Side-chain swaps in a nanobody against a DUF6593 protein

The target is a DUF6593 domain-containing protein from Mycenaceae.

Target sequence: MHMHPLTTFTFDSAKILNSTVRSAHEHSVQYRVTTQKRGSSRQTTSLEGTSGTPLATIDWKSKTFEISGSRRDMADLRIRRGTFSSSYYWSWFDCEEYKVKYSAELDHTWTVYSYSGTVLATFTSNIQRVFKDNSLPMLCISQSIRDEDERQFIILVLIYSEAKRLDSLKQRPLSAIGDLFGNAGDALGGQ

Starting nanobody, numbered sequentially along the chain: QVQLVESGGGLVQAGGSLRLSCAASGSVSSRSVMGWYRQAPGKQRELVAAILSKIILFYADSVKGRFTLSRDNAKNTVYLQMNSLKPEDTAVYYCNVIGRNEYWGQGTQVTVSS

Here is the predicted structure of the unmutated complex.
């Protein structure tokens, strides 16, 4: 059995929906993520190959994913389980289910697990730091995912999930923001 | 510039254990991927184990259950605990860090005698 190594990618922008994605090993462009808008409203986000050919697409209005000509509703692809969990379960093929979990305690990282609990991918979200270098997003994917459609699905899930997480942060009540104001004035120590 | 210093290699009998360490000098984000590659004579360099922060990303099938990778982010150091060593584990082991930039250590020899 062949071992399947990891592939590490870096985003060139905190705006993950409009970013160039490069191999961290070769620095060559591997994907472009582009988003079409009408006004302030997202229409489509495409994951494109190096030639600009769309590999996979998120349709924000119809709430669908499209991969290799197959279009499926997100409602059929995603199930949230657990009352207080940041975990979701996603499936493109009916026989494969992925657990997708966000953890702020693990450096603001989304992790994709196989059914057996093996880590298949990670997405490290952007972190803005006062008086320190910002950390742009990074994606790691296991090459044990042999199916191209499955790999593209996992990338779409991670991009979608992070975009939705960032959207929810923008909608937090002002009362929930109070801790951020207090911490911003004092929380520069400890480093 | 980041420099990686490996230690803990050596000669050991089959069934024995070694603990490799890789300390980074310089600024290495906890969000970089750190790991170990190995290269046996006449073979291609292969990924052995990789970790991001506290998340294990990979173990080679040939080492699962025997090797344990861990990371001390405060010390910018990764450790590879290698148990139940086999002659087939004989190789030069290289520390690797990858994020915006990729860095390699000079390698440390592990020799497992039968």
């Amino acid at each position: 059995m062949h071992m399947h190594p990891l592939t590490t990618f870096t985003f060139d922008s905190a705006k993950i929906l409009n970013s160039t994605v490069r191999s961290a090993h070769e620095h060559s462009v591997q994907y472009r993520v582009t988003t079409q808008k009408r006004g302030s409203s997202r229409q489509t986000t495409s994951l494109e190959g190096t030639s600009g050919t769309p590999l996979a697409t998120i349709d924000w209005k119809s709430k669908t994913f499209e991969i290799s000509g197959s279009r499926r509703d997100m409602a059929d692809l995603r199930i949230r389980r657990g009352t207080f969990s940041s975990s979701y379960y996603w499936s493109w093929f009916d026989c494969e289910e992925y657990k997708v979990k966000y953890s702020a305690e693990l450096d603001h990282t989304w992790t994709v697990y196989s059914y057996s609990g093996t880590v298949l991918a990670t997405f490290t979200s952007n972190i803005q730091r006062v008086f320190k270098d910002n950390s742009l997003p990074m994606l790691c994917i296991s090459q044990s995912i042999r199916d191209e459609d499955e790999r593209q699905f996992i990338i779409l899930v991670l991009i979608y999930s992070e975009a939705k997480r960032l959207d929810s942060l923008k909608q937090r009540p002002l009362s929930a923001i109070g801790d951020l104001f207090g911490n911003a004035g004092d929380a520069l120590g400890g480093q | 510039q980041v420099q990686l210093v490996e230690s803990g290699g050596g000669l050991v009998q089959a069934g024995g254990s070694l603990r490799l360490s890789c300390a980074a000098s310089g600024s290495v984000s906890s969000r970089s991927v750190m790991g170990w590659y190995r290269q046996a004579p006449g073979k291609q360099r292969e990924l052995v184990a990789a970790i991001l922060s506290k998340i294990i990303l990979f173990y080679a099938d040939s080492v699962k259950g025997r090797f344990t990778l861990s990371r001390d982010n405060a010390k910018n150091t990764v450790y590879l605990q290698m148990n139940s060593l086999k002659p087939e584990d004989t190789a030069v082991y290289y520390c690797n860090v990858i994020g915006r930039n990729e860095y390699w250590g000079q390698g440390t020899q592990v020799t497992v005698s039968s």

All structures and effects described here are model predictions, and none has been checked by experiment.

1. What does Ile56Leu do in the nanobody's CDR2 loop? Result: Predicted affinity falls sharply. Ile56 only grazes target Val119, yet with leucine the model finds no reliable binding position. So small a contact does not explain the loss.

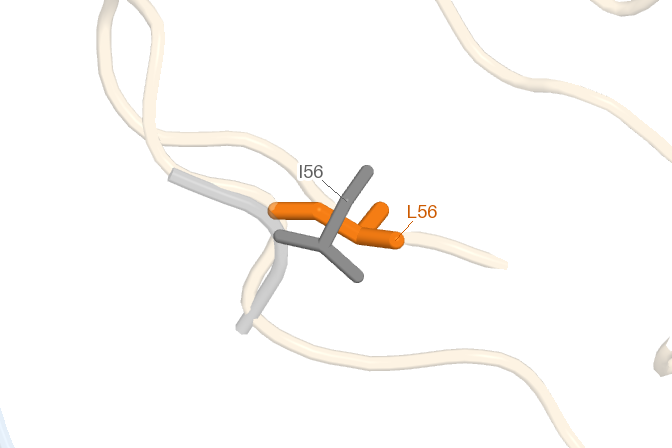
Ile56Leu, with the old side chain gray and the new one orange; target residues, blue in other close-ups, are too distant to appear. These views use one predicted model apiece and draw its polar contacts as dashes; only those that persist from model to model count as bonds in the text.

2. How does Arg31His/Val33Met/Glu102Tyr, spanning CDR1 and CDR3, fare? Result: This design is a far poorer predicted binder. Arg31 lies against target Asp107, Thr124 and Ile127 and hydrogen-bonds to Ser135 and the backbone of Thr124 and Ser125. The shorter histidine bonds instead to target Arg129 and the Asp107 backbone. Met33 makes little contact, while Tyr102 takes over target Ala24 and His25 from nanobody Ile98. No single swap can be blamed.

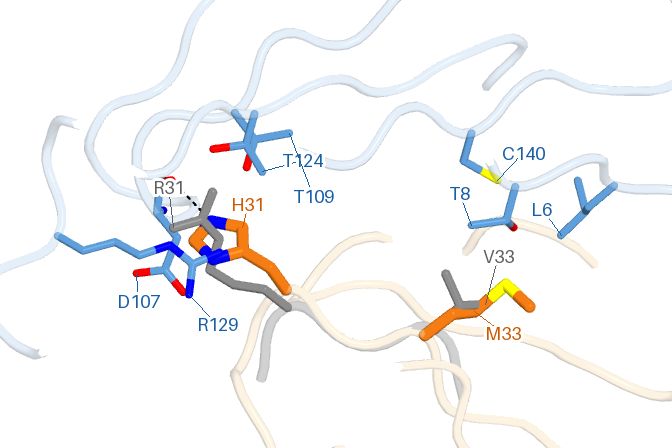
Arg31His/Val33Met near target Leu6, Thr8, Asp107, Thr124 and Arg129.

3. What happens with Ser30Trp in CDR1? Result: Predicted binding is about the same. Serine's hydrogen bond to target Asp107 gives way to a glancing touch from tryptophan, suggesting that this bond is dispensable. The parent sequence keeps serine.

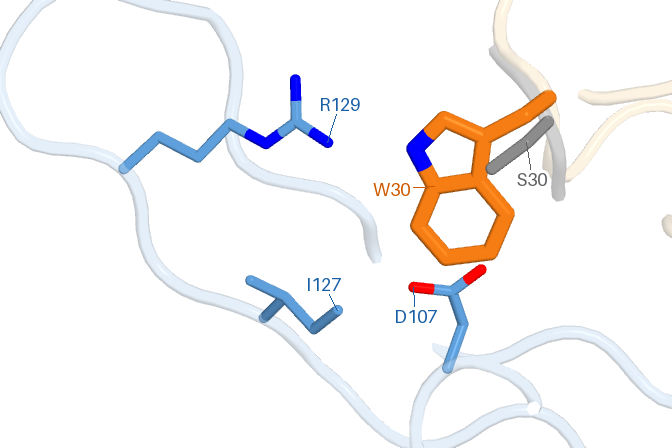
Ser30Trp beside target Asp107, Ile127 and Arg129.

4. What comes of Phe58Val/Ile98Thr/Arg100Gln, in CDR2 and CDR3? Result: The design is predicted to bind much more weakly, and it cannot be placed with confidence. In the parent sequence, Phe58 rests on target Pro5 and Leu6, Ile98 meets target Ala24 and His25, and Arg100 bonds to the target's Phe11 backbone. Reduced nonpolar surface is a plausible cause, though the swaps are not separated.

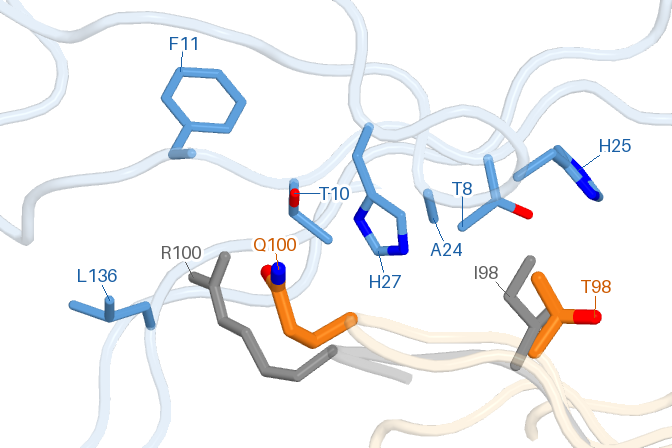
Ile98Thr/Arg100Gln overlaid on the parent pose, near target Phe11, Ala24 and His25.

5. Does Ser29Thr in CDR1 make a difference? Result: Predicted affinity rises. Neither residue touches the target consistently, so the contacts leave the gain unexplained; the branched threonine might influence the loop's shape. Ser29Thr joins the parent sequence.

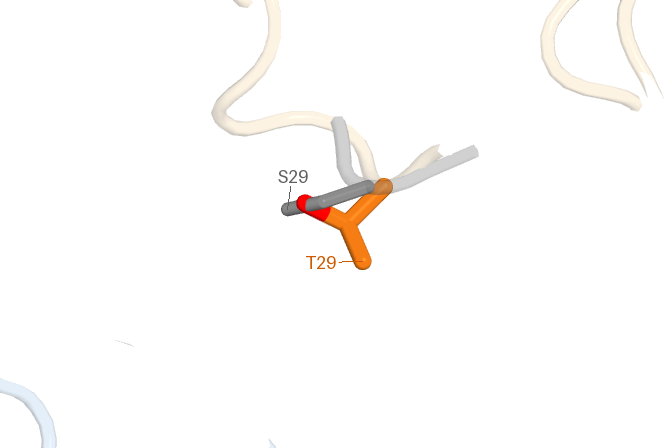
Ser29Thr, with no target residue near enough to draw.

6. How about Ile55Tyr in CDR2? Result: Predicted binding is far weaker. Isoleucine nestles against target Leu106, Thr109 and Val119, whereas the tyrosine design has no dependable docking position. This largely nonpolar patch may not accommodate a long ring with a polar tip.

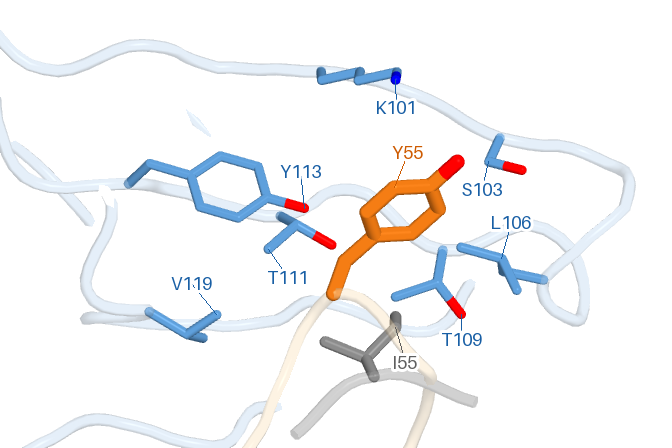
Ile55Tyr overlaid on the parent pose, near target Leu106, Thr109 and Val119.

7. What does the CDR3 swap Glu102Tyr do alone? Result: Predicted affinity is essentially unchanged, and the swap is not kept. Glutamate only brushes target His25, while tyrosine lies against both Ala24 and His25. Elsewhere, the nanobody gains contacts with target Thr8 and His27, but its Arg31, Leu52 and Ile98 lose packing on target Ser135, Thr122 and Ala24, respectively. These changes may cancel, which suggests that design 2 suffers mainly from its CDR1 swaps.

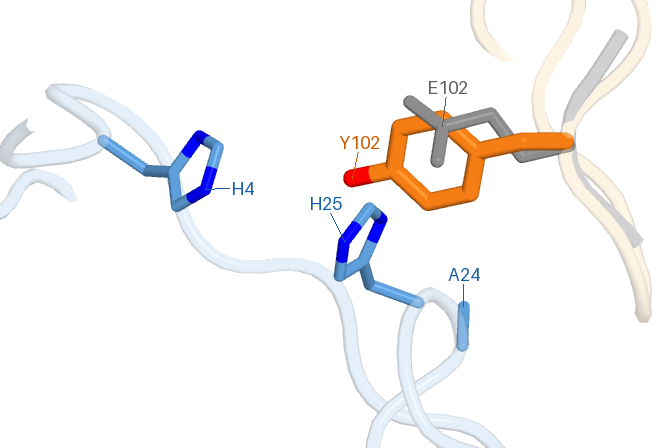
Glu102Tyr beside target His4, Ala24 and His25.

8. What follows from Leu57Arg/Phe58Glu/Asn101Ala, in CDR2 and CDR3? Result: Predicted affinity falls steeply, and no convincing complex emerges. Leu57 and Phe58 had covered target Pro5, Leu6 and Cys140, while Asn101 hardly reached target His27. Putting charges against that nonpolar surface is the likeliest problem, since burying them means stripping away their water.

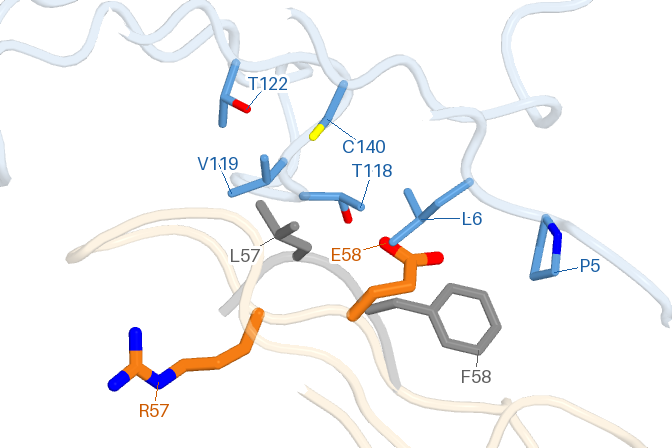
Leu57Arg/Phe58Glu overlaid on the parent pose, near target Pro5, Leu6 and Cys140.

9. What is the effect of Ala50Ile in CDR2? Result: It makes a much poorer predicted binder. Isoleucine presses on target Leu6, which alanine only skims, but nanobody Ser53 loses its hydrogen bond to target Asp107, and nanobody Ile98 no longer packs against target Ala24 and His25. The extra bulk may nudge the nanobody out of its fit.

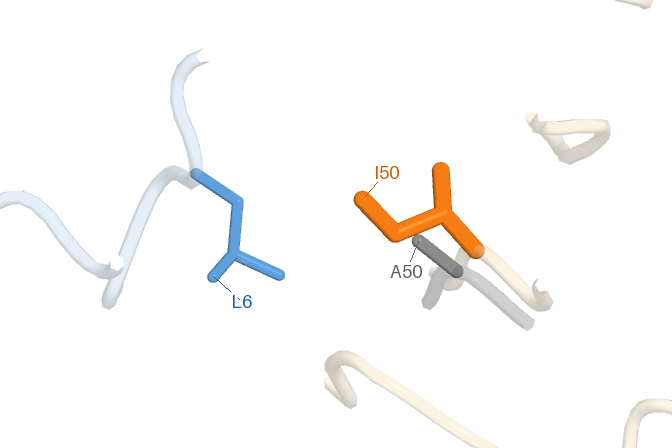
Ala50Ile beside target Leu6.

10. How does Val33Ile/Ile98Leu/Arg100Tyr, in CDR1 and CDR3, compare? Result: This design is predicted to bind more tightly and becomes the parent sequence. Ile33 settles against target Thr8, Met138 and Cys140, which valine scarcely reached. Leu98 holds target Ala24 and His25 and adds Thr8, and nanobody Leu52 gains target Thr124. Tyr100, like the arginine it replaces, makes only light contact. Snugger nonpolar packing probably helps, though no swap can be credited individually.

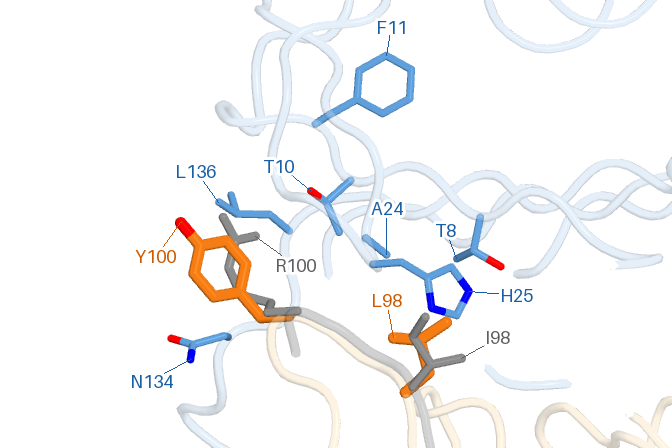
Ile98Leu/Arg100Tyr near target Thr8, Thr10, Ala24 and His25.

11. What does Leu52Phe do in CDR2? Result: Predicted binding is much weaker. Leucine sits on Thr122 and Thr124 in a target strand, and with phenylalanine the nanobody's placement becomes uncertain. A rigid ring may be too large for this space.

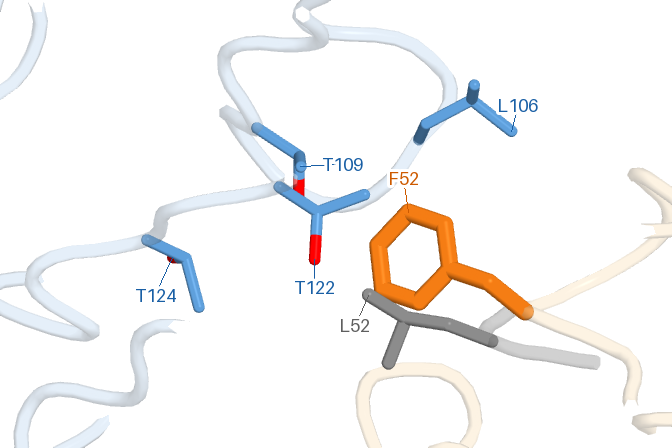
Leu52Phe near target Leu106, Thr109, Thr122 and Thr124.

12. And Leu52Tyr, at the same position? Result: Predicted affinity again falls a long way. Leucine's fit on target Thr122 and Thr124 is replaced by no trustworthy arrangement. The added hydroxyl offers no rescue, consistent with ring size or shape being the obstacle.

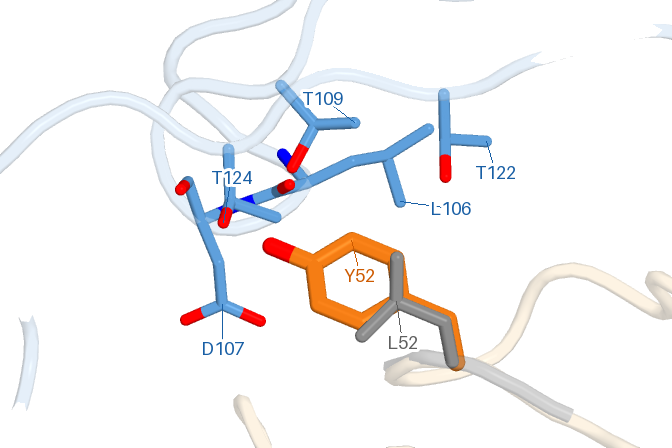
Leu52Tyr overlaid on the parent pose, near target Asp107, Thr122 and Thr124.

13. What happens with Ser32Asp in CDR1? Result: The design is a better predicted binder, and the swap is carried forward. Neither side chain has a lasting target contact. Nanobody Ser53 gains packing against target Asp107, while nanobody Leu52 loses target Thr122. An indirect adjustment of the loops is possible, but these shifts do not clearly explain the gain.

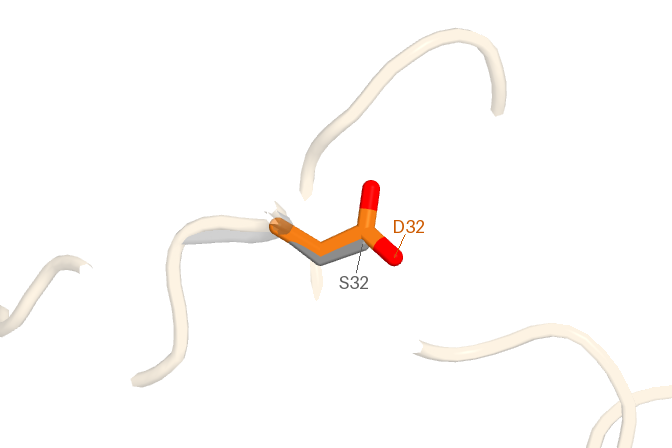
Ser32Asp, with no target residue close enough to show.

14. How does Arg31Tyr in CDR1 fare? Result: It is predicted to bind far more weakly, with no well-defined complex. In the parent sequence, Arg31 hydrogen-bonds to the backbone of target Asp107 and Ser125 and lies along Asp107, Thr124 and Ile127. Tyrosine supplies bulk but probably cannot match arginine's flexible reach and multiple hydrogen-bond donors.

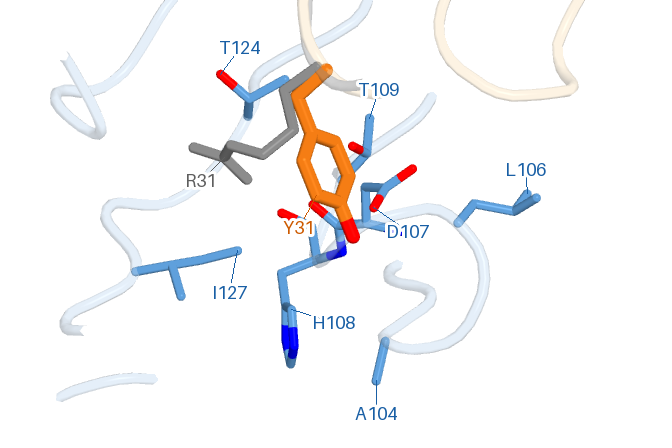
Arg31Tyr overlaid on the parent pose, near target Asp107, Thr124 and Ile127.

15. Does Tyr100Thr in CDR3 matter? Result: Predicted affinity holds roughly level, and the parent sequence retains tyrosine. Tyr100 brushes target Thr10 and His27, and threonine only His27. The ring seems unnecessary, hinting that design 10 owes more to its other swaps, although removing arginine could also have helped.

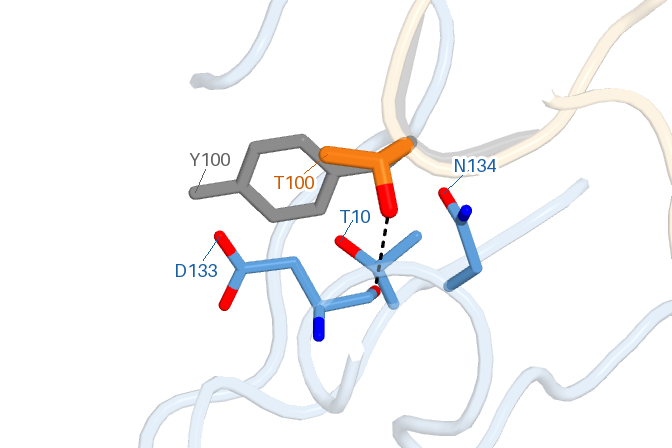
Tyr100Thr near target Thr10, Asp133 and Asn134.

16. What comes of Arg31Leu/Ile33Phe/Asn101Ser, in CDR1 and CDR3? Result: Predicted binding is greatly weakened, and the model cannot dock the design reliably. Leucine cannot form Arg31's hydrogen bonds, and phenylalanine may crowd target Met138 and Cys140, where Ile33 fits. Asn101 has no persistent contact to lose. Either CDR1 swap, or both, could be responsible.

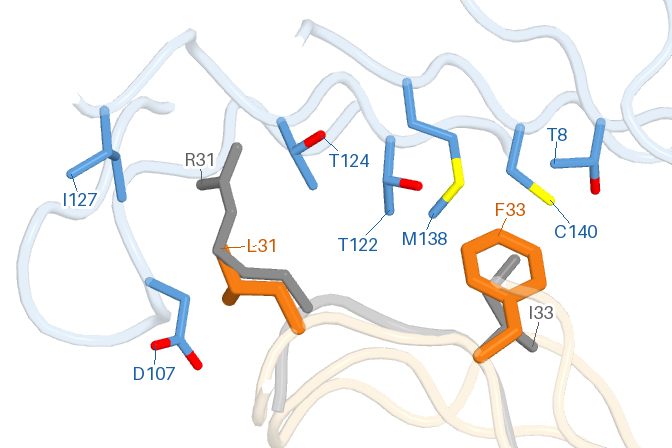
Arg31Leu/Ile33Phe overlaid on the parent pose, near target Asp107, Thr124, Met138 and Cys140.

17. What about Ile55Val/Phe58Met/Leu98Ser, in CDR2 and CDR3? Result: This is a far poorer predicted binder, with no secure placement. The replaced residues cover separate target patches: Leu106, Thr109, Val119 and Thr122 for Ile55; Pro5 and Leu6 for Phe58; and Thr8, Ala24 and His25 for Leu98. Trimming all three probably removes too much packing, though each swap's share is unknown.

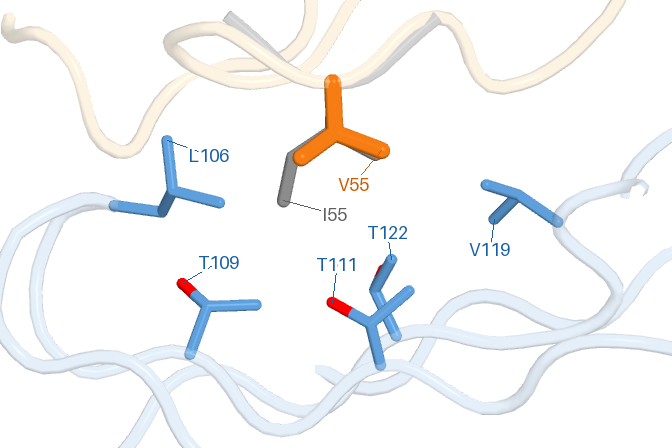
Ile55Val overlaid on the parent pose, near target Leu106, Thr109, Val119 and Thr122.

18. What does Arg31Asn do in CDR1? Result: Predicted affinity falls sharply. The nanobody docks differently, with Asn31 against target Met3 and Thr118, away from arginine's site around Asp107 and Ser125. A short polar side chain apparently cannot stand in for arginine either.

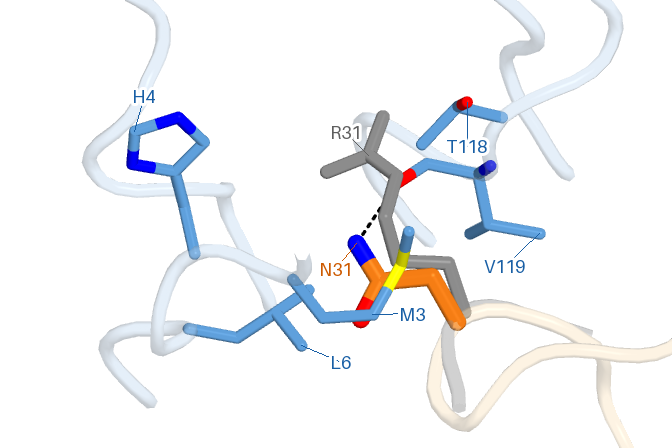
Arg31Asn, with the parent overlaid on the new pose, near target Met3, His4 and Thr118.

The best overall is design 13, which carries Ser29Thr/Ser32Asp/Val33Ile/Ile98Leu/Arg100Tyr. It is predicted to bind much more tightly than the starting nanobody, and its interface is modelled with confidence.

Final sequence: QVQLVESGGGLVQAGGSLRLSCAASGSVTSRDIMGWYRQAPGKQRELVAAILSKIILFYADSVKGRFTLSRDNAKNTVYLQMNSLKPEDTAVYYCNVLGYNEYWGQGTQVTVSS

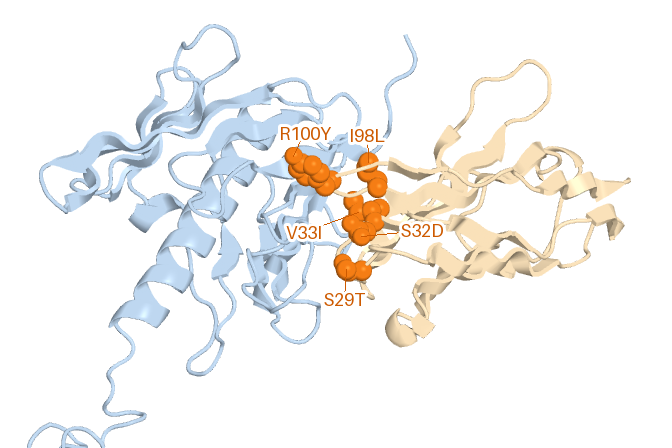
The final complex, with the target pale blue, the nanobody pale orange and the side chains that differ from the start as orange spheres.

What does this target want from a binder? The predictions favor arginine at nanobody position 31, reaching the backbone of target Asp107 and Ser125; every design that replaces it is a much poorer predicted binder. Nanobody Ser30 and Ser53 hydrogen-bond to target Asp107, though Ser30 appears replaceable. Framework Tyr37 bonds to target His4, but is never varied.

Elsewhere, the predictions favor closely fitted nonpolar side chains: Ile33 on target Met138 and Cys140, Leu52 on target Thr124, Ile55 on the target patch around Leu106 and Val119, and Leu98 on target Thr8, Ala24 and His25. Nanobody Leu47, Leu57 and Phe58 together cover target Pro5 and Leu6. In CDR1, Thr29 and Asp32 are favored without steady target contact, while CDR3 positions 100 and 102 tolerate the single swaps tried.

The predictions argue against aromatic rings at nanobody positions 52 and 55 and added bulk at 50. Less certainly, because the evidence comes from combined swaps, they also disfavor charges at 57 and 58, long or aromatic side chains at 33, and smaller or more polar ones at 58 and 98.